Interface edits in a minibinder against spore-associated protein A

The target was spore-associated protein A from Actinomycetes, possibly a single domain of it.

Target sequence: MKQGMWRMVLGLGGSLLLGAGLMVGTAAPATAAGCSGTHLDNWSITGGYIAVYYNSSTGKNCAMTYTNKPGKKQYIRVDISASGGGSQTDKGSYTTYAGPVSVSAKGKCISFAGQVGSGRPLEGVTDVYCD

Starting binder sequence: QFLLQAPKTEEDKKVMAKYEKERDEFYDKAEAAGKEVSEKEFYDFVEKFLKENPTPQNKKNLKRLRKKLAA

Co-folded model of the target and the binder:
Amino acid sequence: MKQGMWRMVLGLGGSLLLGAGLMVGTAAPATAAGCSGTHLDNWSITGGYIAVYYNSSTGKNCAMTYTNKPGKKQYIRVDISASGGGSQTDKGSYTTYAGPVSVSAKGKCISFAGQVGSGRPLEGVTDVYCD
Amino acid sequence: QFLLQAPKTEEDKKVMAKYEKERDEFYDKAEAAGKEVSEKEFYDFVEKFLKENPTPQNKKNLKRLRKKLAA
């Protein structure tokens, strides 16, 4: 599964690099397992959070679900969808996160959801980042 | 599945923060009692929260939740 790849490190000093080049393909650390683009927000859920990104070069929103207790295998799920557009889901028995998942977002409202632990709810928000 | 609408106003953001705190306390209390929270119990919690915090956004959220529960 994709979880064996290096995690993207949020908040590196290069985080203010403008989208003239992809950070993955430039002077930033080359290894990334997560979303690319600009971090928009973290959305709290039970047992974790959903990290949401927008890549201006591709016009896509991307999401990850992170557990608050990394290292122990547990069910983790992330969903993303665009109103009138595509959707993606990643789910499985993971130690740190689910994702990345992305959708073409230009001119569309985005919904996303996540779950950490099979005994917890699937939670999220609808109708974000419209315009 | 049921999702809340994202907060749009400063009032919505404050109410969402209250929801997150009460949700976490709800699950912490169940964990301390050695109980698992069923899907029904979670949705009952959400419904109660929306009724007690009836912003315009939450009135819409409540209608959507009740439609899901009636299905």

All structures were computer models, and every effect on binding was predicted from them rather than measured.

Design 1. Met16Arg was predicted to bind far more tightly than the starting binder. The start had no reliable placement on the target, whereas arginine in the binder's first helix lay at the fringe of target Ser44, Gly124 and Val125. A long side chain that donates hydrogen bonds may suit this spot, although such light contact did not account for the size of the gain. This design became the incumbent.

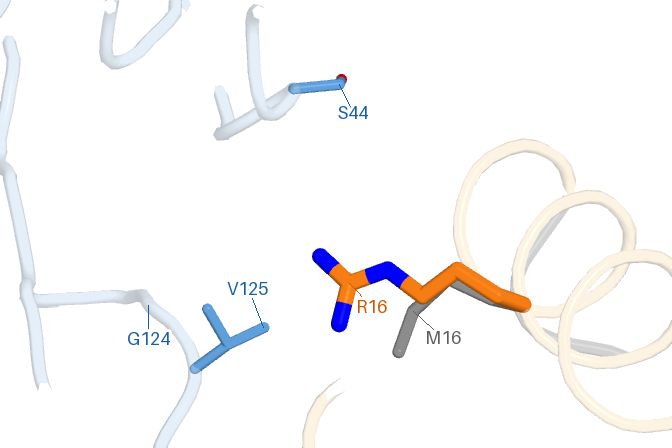
Met16Arg beside target Ser44, Gly124 and Val125, with the old side chain gray, the new one orange and target residues blue. Each close-up shows one of several predicted models, with close polar atoms joined by dashes; the discussion ignores those that don't recur across predictions.

Design 2. Arg23Ser was predicted to bind much more weakly than the incumbent. From the first helix, Arg23 had hydrogen-bonded to target Ser44, including its backbone, rested against Ile45 and formed a salt bridge with Glu123. Serine left the binder without a dependable pose, probably because it lacks both the reach and the charge for those interactions.

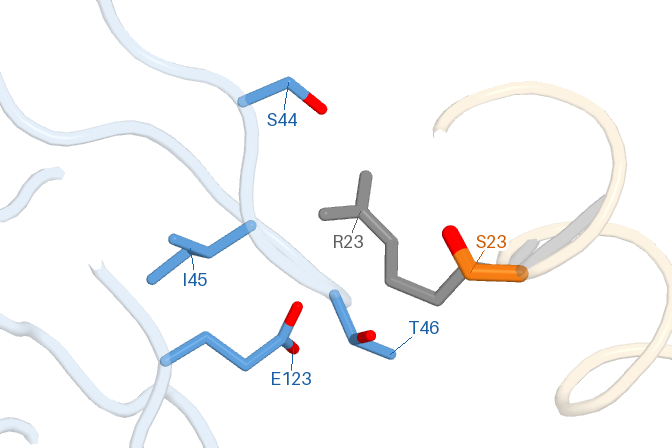
Arg23Ser laid onto the earlier pose, with target Ser44, Ile45, Thr46 and Glu123.

Design 3. Leu4Val left predicted binding about level, and the incumbent stayed. In the binder's N-terminal loop, valine kept leucine's backbone hydrogen bond to target Thr126, added one to Gly124 and touched Trp43. Binder Phe2 also gained backbone bonds, but Leu3, Gln5 and Ala6 each lost a contact, so gains and losses may have cancelled.

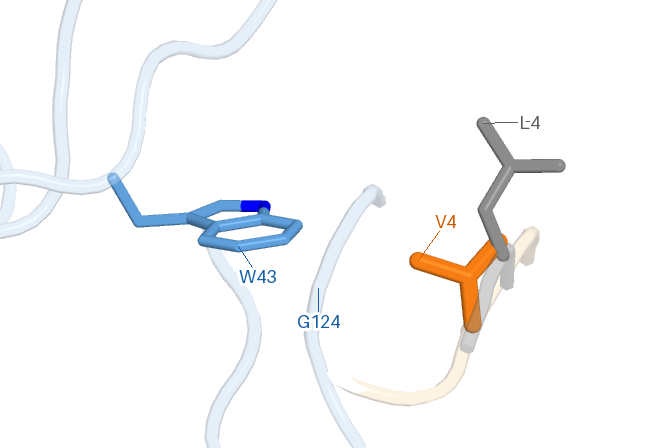
Leu4Val with target Trp43 and Gly124, the old binder laid onto the new pose.

Design 4. With Arg16Glu, predicted binding was far weaker than the incumbent's. The binder adopted a different pose, in which glutamate only grazed target Gly19, instead of lying by Ser44, Gly124 and Val125. A shorter, negative side chain apparently could not stand in for arginine.

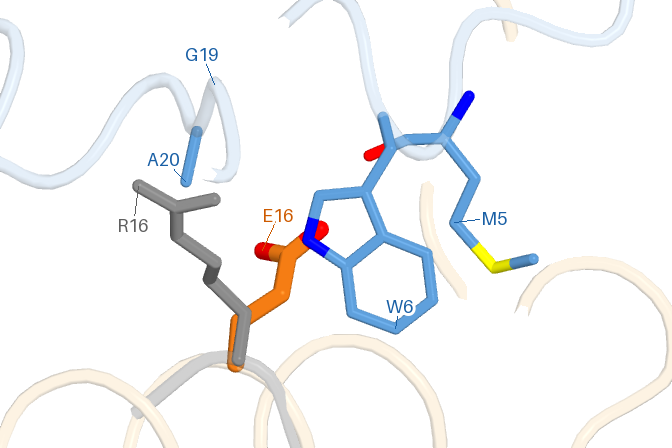
Arg16Glu with target Met5, Trp6, Gly19 and Ala20, the old binder laid onto the new pose.

Design 5. Leu3Phe+Gln5Leu was predicted to bind more tightly and became the incumbent. In the binder's loop, Phe3 kept leucine's contacts with target Ala113 and Gly124 to Thr126 and extended them to Leu122 and Glu123. Leu5 gave up glutamine's hydrogen bond to target Asp127, and binder Leu4 and Ala6 lost backbone bonds to Thr126. Binder Arg23 and Tyr27 gained packing on target Thr46 and Arg120, respectively. Broader coverage of a largely nonpolar patch was a plausible benefit, but neither edit was tested alone.

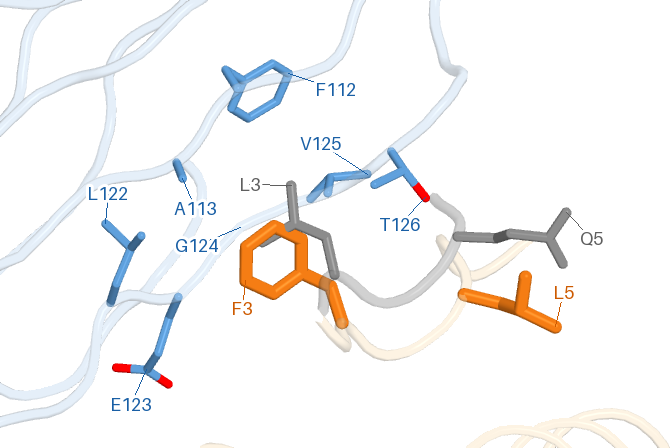
Leu3Phe+Gln5Leu with target Phe112, Ala113 and Leu122 through Thr126.

Design 6. Arg16Leu weakened predicted binding sharply relative to the incumbent. Arginine had only brushed target Ser44, yet with leucine the binder found no convincing placement. Because methionine and glutamate also fared poorly here, the position seemed to need arginine's combination of length and a positive, hydrogen-bonding tip.

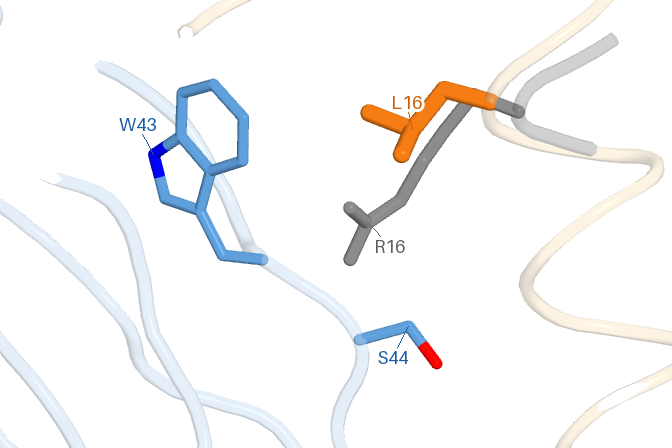
Arg16Leu beside target Trp43 and Ser44.

Design 7. Phe3Tyr+Asp24Leu was predicted to bind far more weakly than the incumbent. Tyr3 retained target Ala113, Leu122, Gly124 and Val125 but lost Glu123 and Thr126. In the first helix, Leu24 skimmed only target Thr46, where aspartate had also reached Ile45. Binder Glu20 and Arg23 lost contacts around target Ser44, although the loop regained backbone bonds to Thr126. The added hydroxyl may have suited the nonpolar patch poorly, but the loss could have come from either edit.

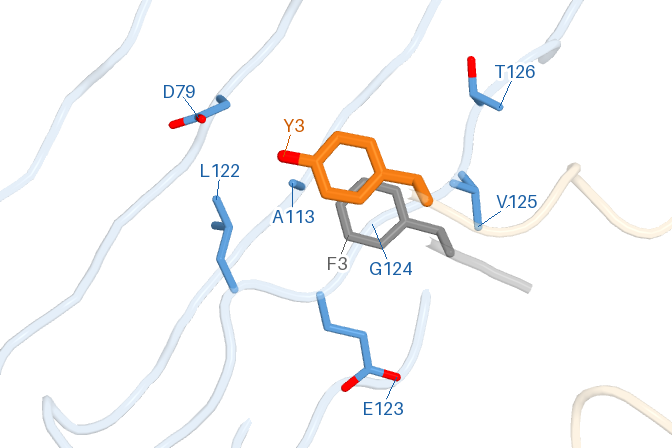
Phe3Tyr with target Asp79, Ala113 and Leu122 through Thr126.

Design 8. For Arg23Tyr, the prediction was much weaker binding than the incumbent's. No trustworthy pose remained in place of arginine's hydrogen bonds to target Ser44, packing on Ile45 and Thr46, and salt bridge with Glu123. Since a large neutral residue fared as poorly as a small one, the charged guanidinium group probably mattered more than bulk.

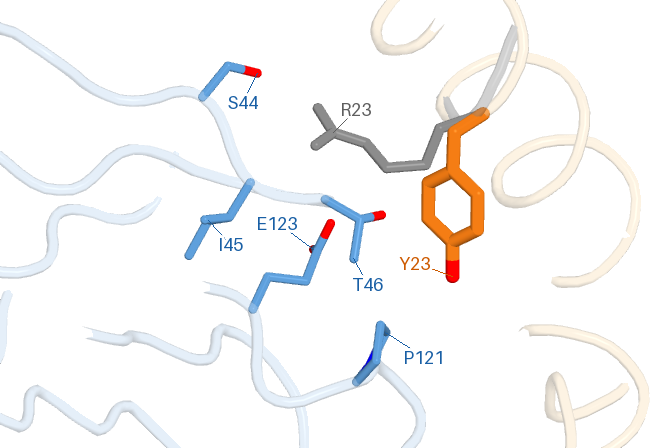
Arg23Tyr laid onto the earlier pose, with target Ser44, Ile45, Thr46, Pro121 and Glu123.

Design 9. Asp24Glu was also predicted to bind far more weakly than the incumbent. The longer acid stayed in marginal contact with target Ile45 and Thr46 and just reached Gly47, while binder Arg23 gained a hydrogen bond to Thr46. These changes did not explain the loss.

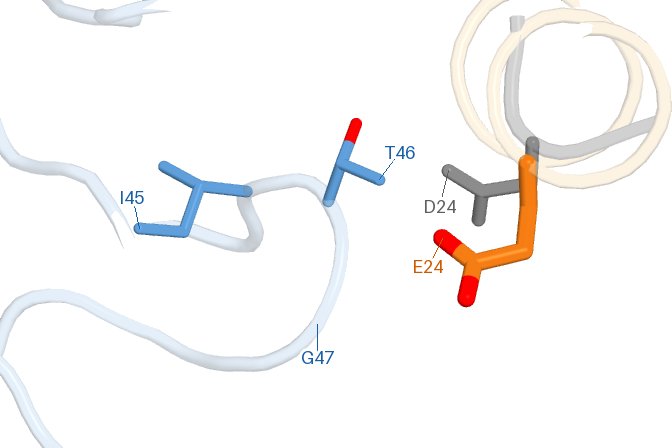
Asp24Glu beside target Ile45, Thr46 and Gly47.

Design 10. Phe42Pro brought a large drop in predicted binding from the incumbent. Both residues, in the binder's second helix, lay against target Pro121, but the pose shifted. Binder Arg23 and Asp24 gained hydrogen bonds along target Ile45 to Gly47, while Phe3 lost Ala113, Glu123 and Val125. Proline has no backbone NH and a much smaller ring, so it may have disturbed the helix and the seating of the binder.

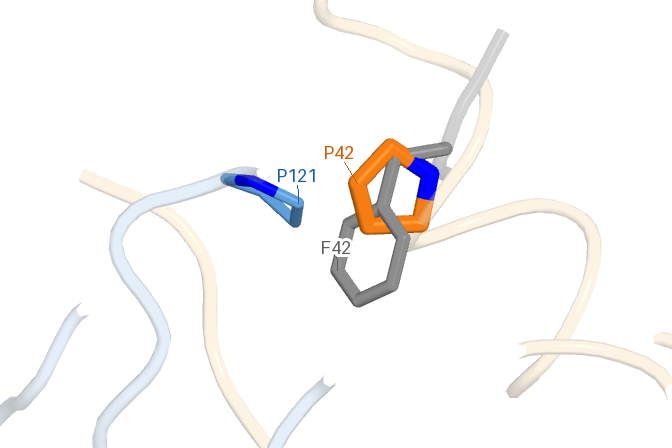
Phe42Pro with target Pro121, the old binder laid onto the new pose.

Design 11. Tyr19Phe was predicted to bind much more weakly than the incumbent. In the first helix, tyrosine had lightly touched target Glu123, whereas phenylalanine made no lasting contact. Binder Arg16 gained packing on target Trp43, and Arg23 a hydrogen bond to Thr46. The hydroxyl may have been useful beside the acidic Glu123, but so faint a contact left the size of the loss unexplained.

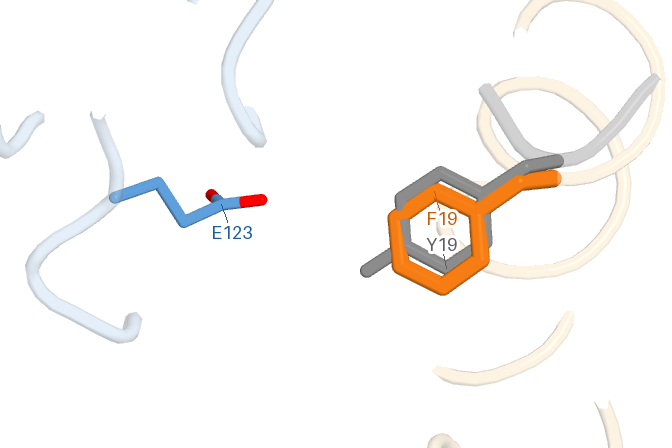
Tyr19Phe beside target Glu123.

Design 12. Phe3Met gave far weaker predicted binding than the incumbent. Methionine kept target Gly124 to Thr126 and reached Ser111, but lost Ala113, Leu122 and Glu123. Restored backbone bonds from binder Leu4 and Ala6 to target Thr126 did not compensate. This single edit suggested that the patch favored a broad, rigid ring over a flexible hydrophobic chain.

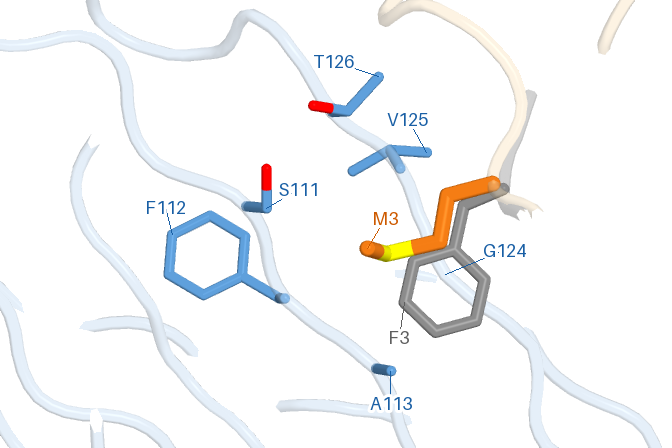
Phe3Met with target Ser111 through Ala113 and Gly124 through Thr126, the old binder laid onto the new pose.

Design 13. Leu4Phe was predicted to bind more tightly and replaced the incumbent. Leucine had only grazed target Gly124, whereas Phe4 made backbone hydrogen bonds to Gly124 and Thr126. Binder Leu5 settled on target Asp127, and Ala6 bonded to the Thr126 backbone and touched Val128, although Arg23 and Tyr27 lost some packing. The ring may have acted indirectly, aligning the loop along the target's strand. Valine had made the same backbone bonds in Design 3 without benefit, but there neighboring residues had lost contacts.

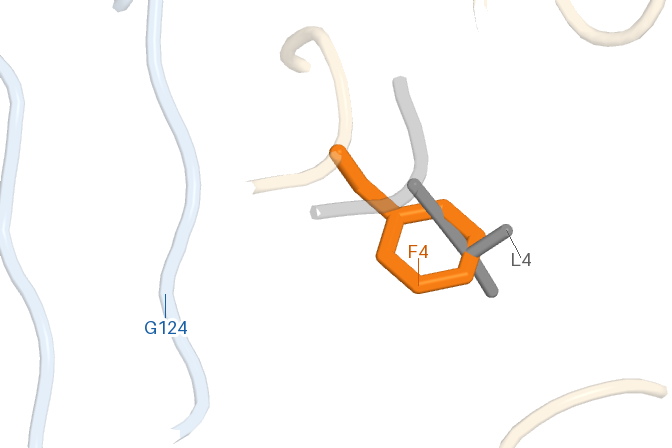
Leu4Phe beside target Gly124.

Design 14. Predicted binding was tighter again with Glu20Ile, which became the incumbent. Both side chains, in the first helix, rested on target Ser44. With isoleucine, binder Arg16 packed against target Trp43 and Arg23 added hydrogen bonds to Thr46 and the Ile45 backbone, while Tyr27 lost target Pro121. Replacing an acid with a nonpolar group may have eased burial against Ser44 and freed the flanking arginines to engage the target.

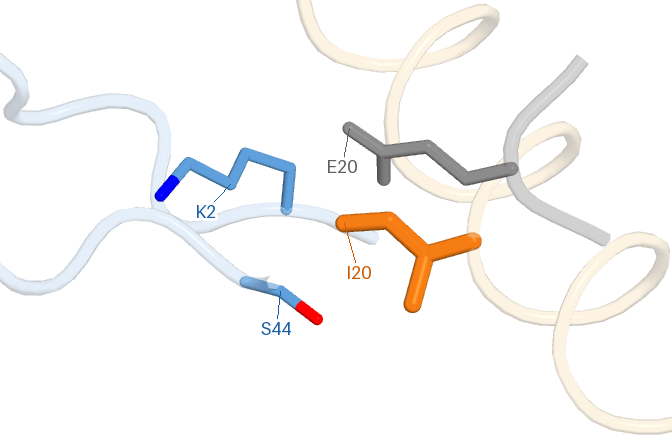
Glu20Ile with target Lys2 and Ser44.

Design 15. Ile20Val was predicted to bind about as tightly as the incumbent, which was retained. Valine still lay against target Ser44, suggesting that a branched nonpolar residue sufficed and that isoleucine's extra carbon added little.

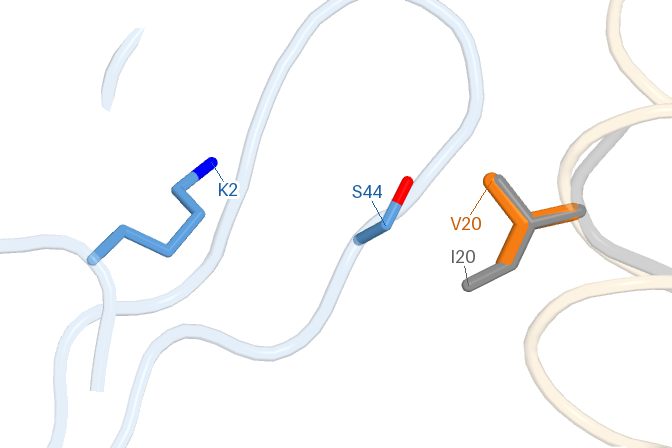
Ile20Val with target Lys2 and Ser44.

Design 16. Lys13Ile made no appreciable difference to predicted binding and was not carried forward. Neither side chain at this first-helix position held a persistent contact with the target, which probably explained the tolerance.

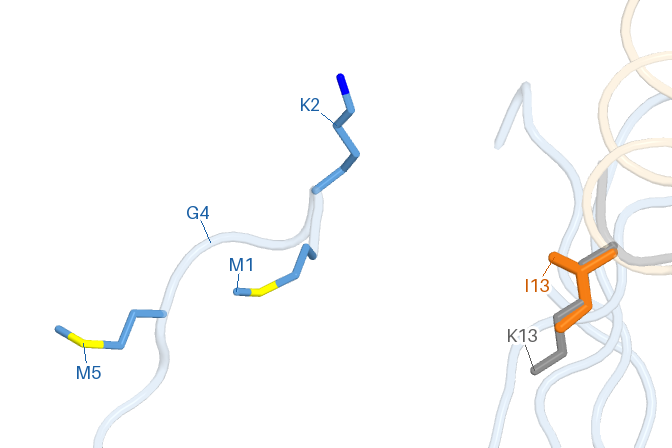
Lys13Ile with target Met1, Lys2, Gly4 and Met5.

Design 17. With Arg64His, predicted binding was essentially unchanged, and the incumbent stood. Arginine in the binder's third helix had just reached target Thr126, and histidine made no stable contact. That peripheral touch appeared dispensable.

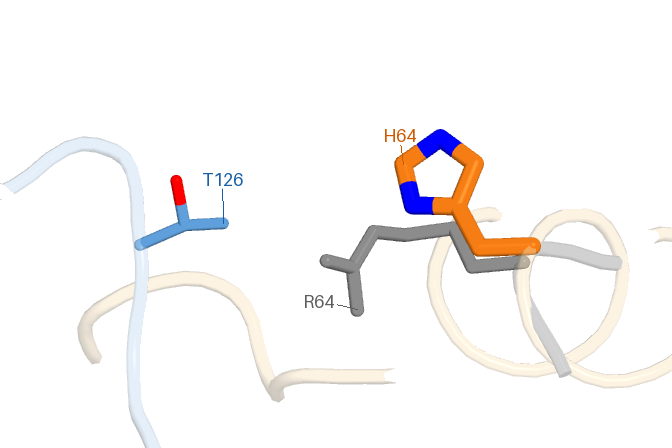
Arg64His with target Thr126.

The best overall was Design 14, carrying Leu3Phe+Leu4Phe+Gln5Leu+Met16Arg+Glu20Ile. It had a confidently modelled interface and was predicted to bind far more tightly than the start.

Final binder sequence: QFFFLAPKTEEDKKVRAKYIKERDEFYDKAEAAGKEVSEKEFYDFVEKFLKENPTPQNKKNLKRLRKKLAA

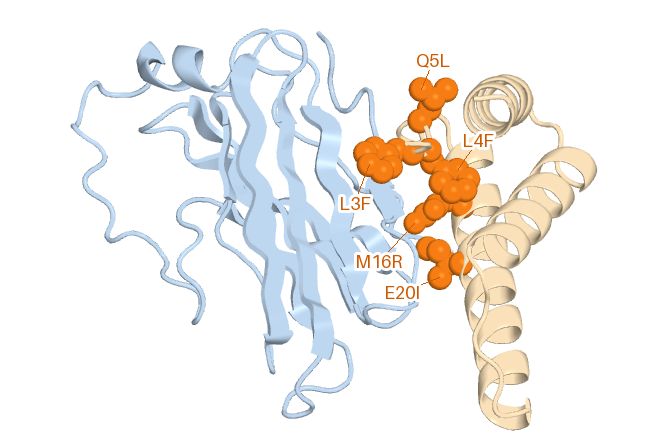
The final complex, with the target pale blue, the binder pale orange and side chains that differ from the start as orange spheres.

The predictions favored a binder that engaged two neighboring stretches of the target. Along target Leu122 to Val128, they favored a loop with phenylalanine at binder position 3 covering the patch that includes Ala113, phenylalanine at position 4, and backbone hydrogen bonds from positions 4 and 6. Along target Trp43 to Thr46, they favored a helix presenting Arg16 to Trp43 and the Ser44 backbone, isoleucine or valine at position 20 against Ser44, and Arg23 linking that stretch to Glu123. Binder Pro7 and Tyr27 added packing on target Trp43 and Thr46, respectively, and Phe42 lay on Pro121 and Glu123.

The predictions disfavored every tested replacement of binder Arg16 or Arg23, as well as methionine at position 3 and proline at position 42. Even conservative edits of binder Tyr19 and Asp24 were costly despite their sparse contacts, whereas positions 13 and 64 tolerated the edits tried.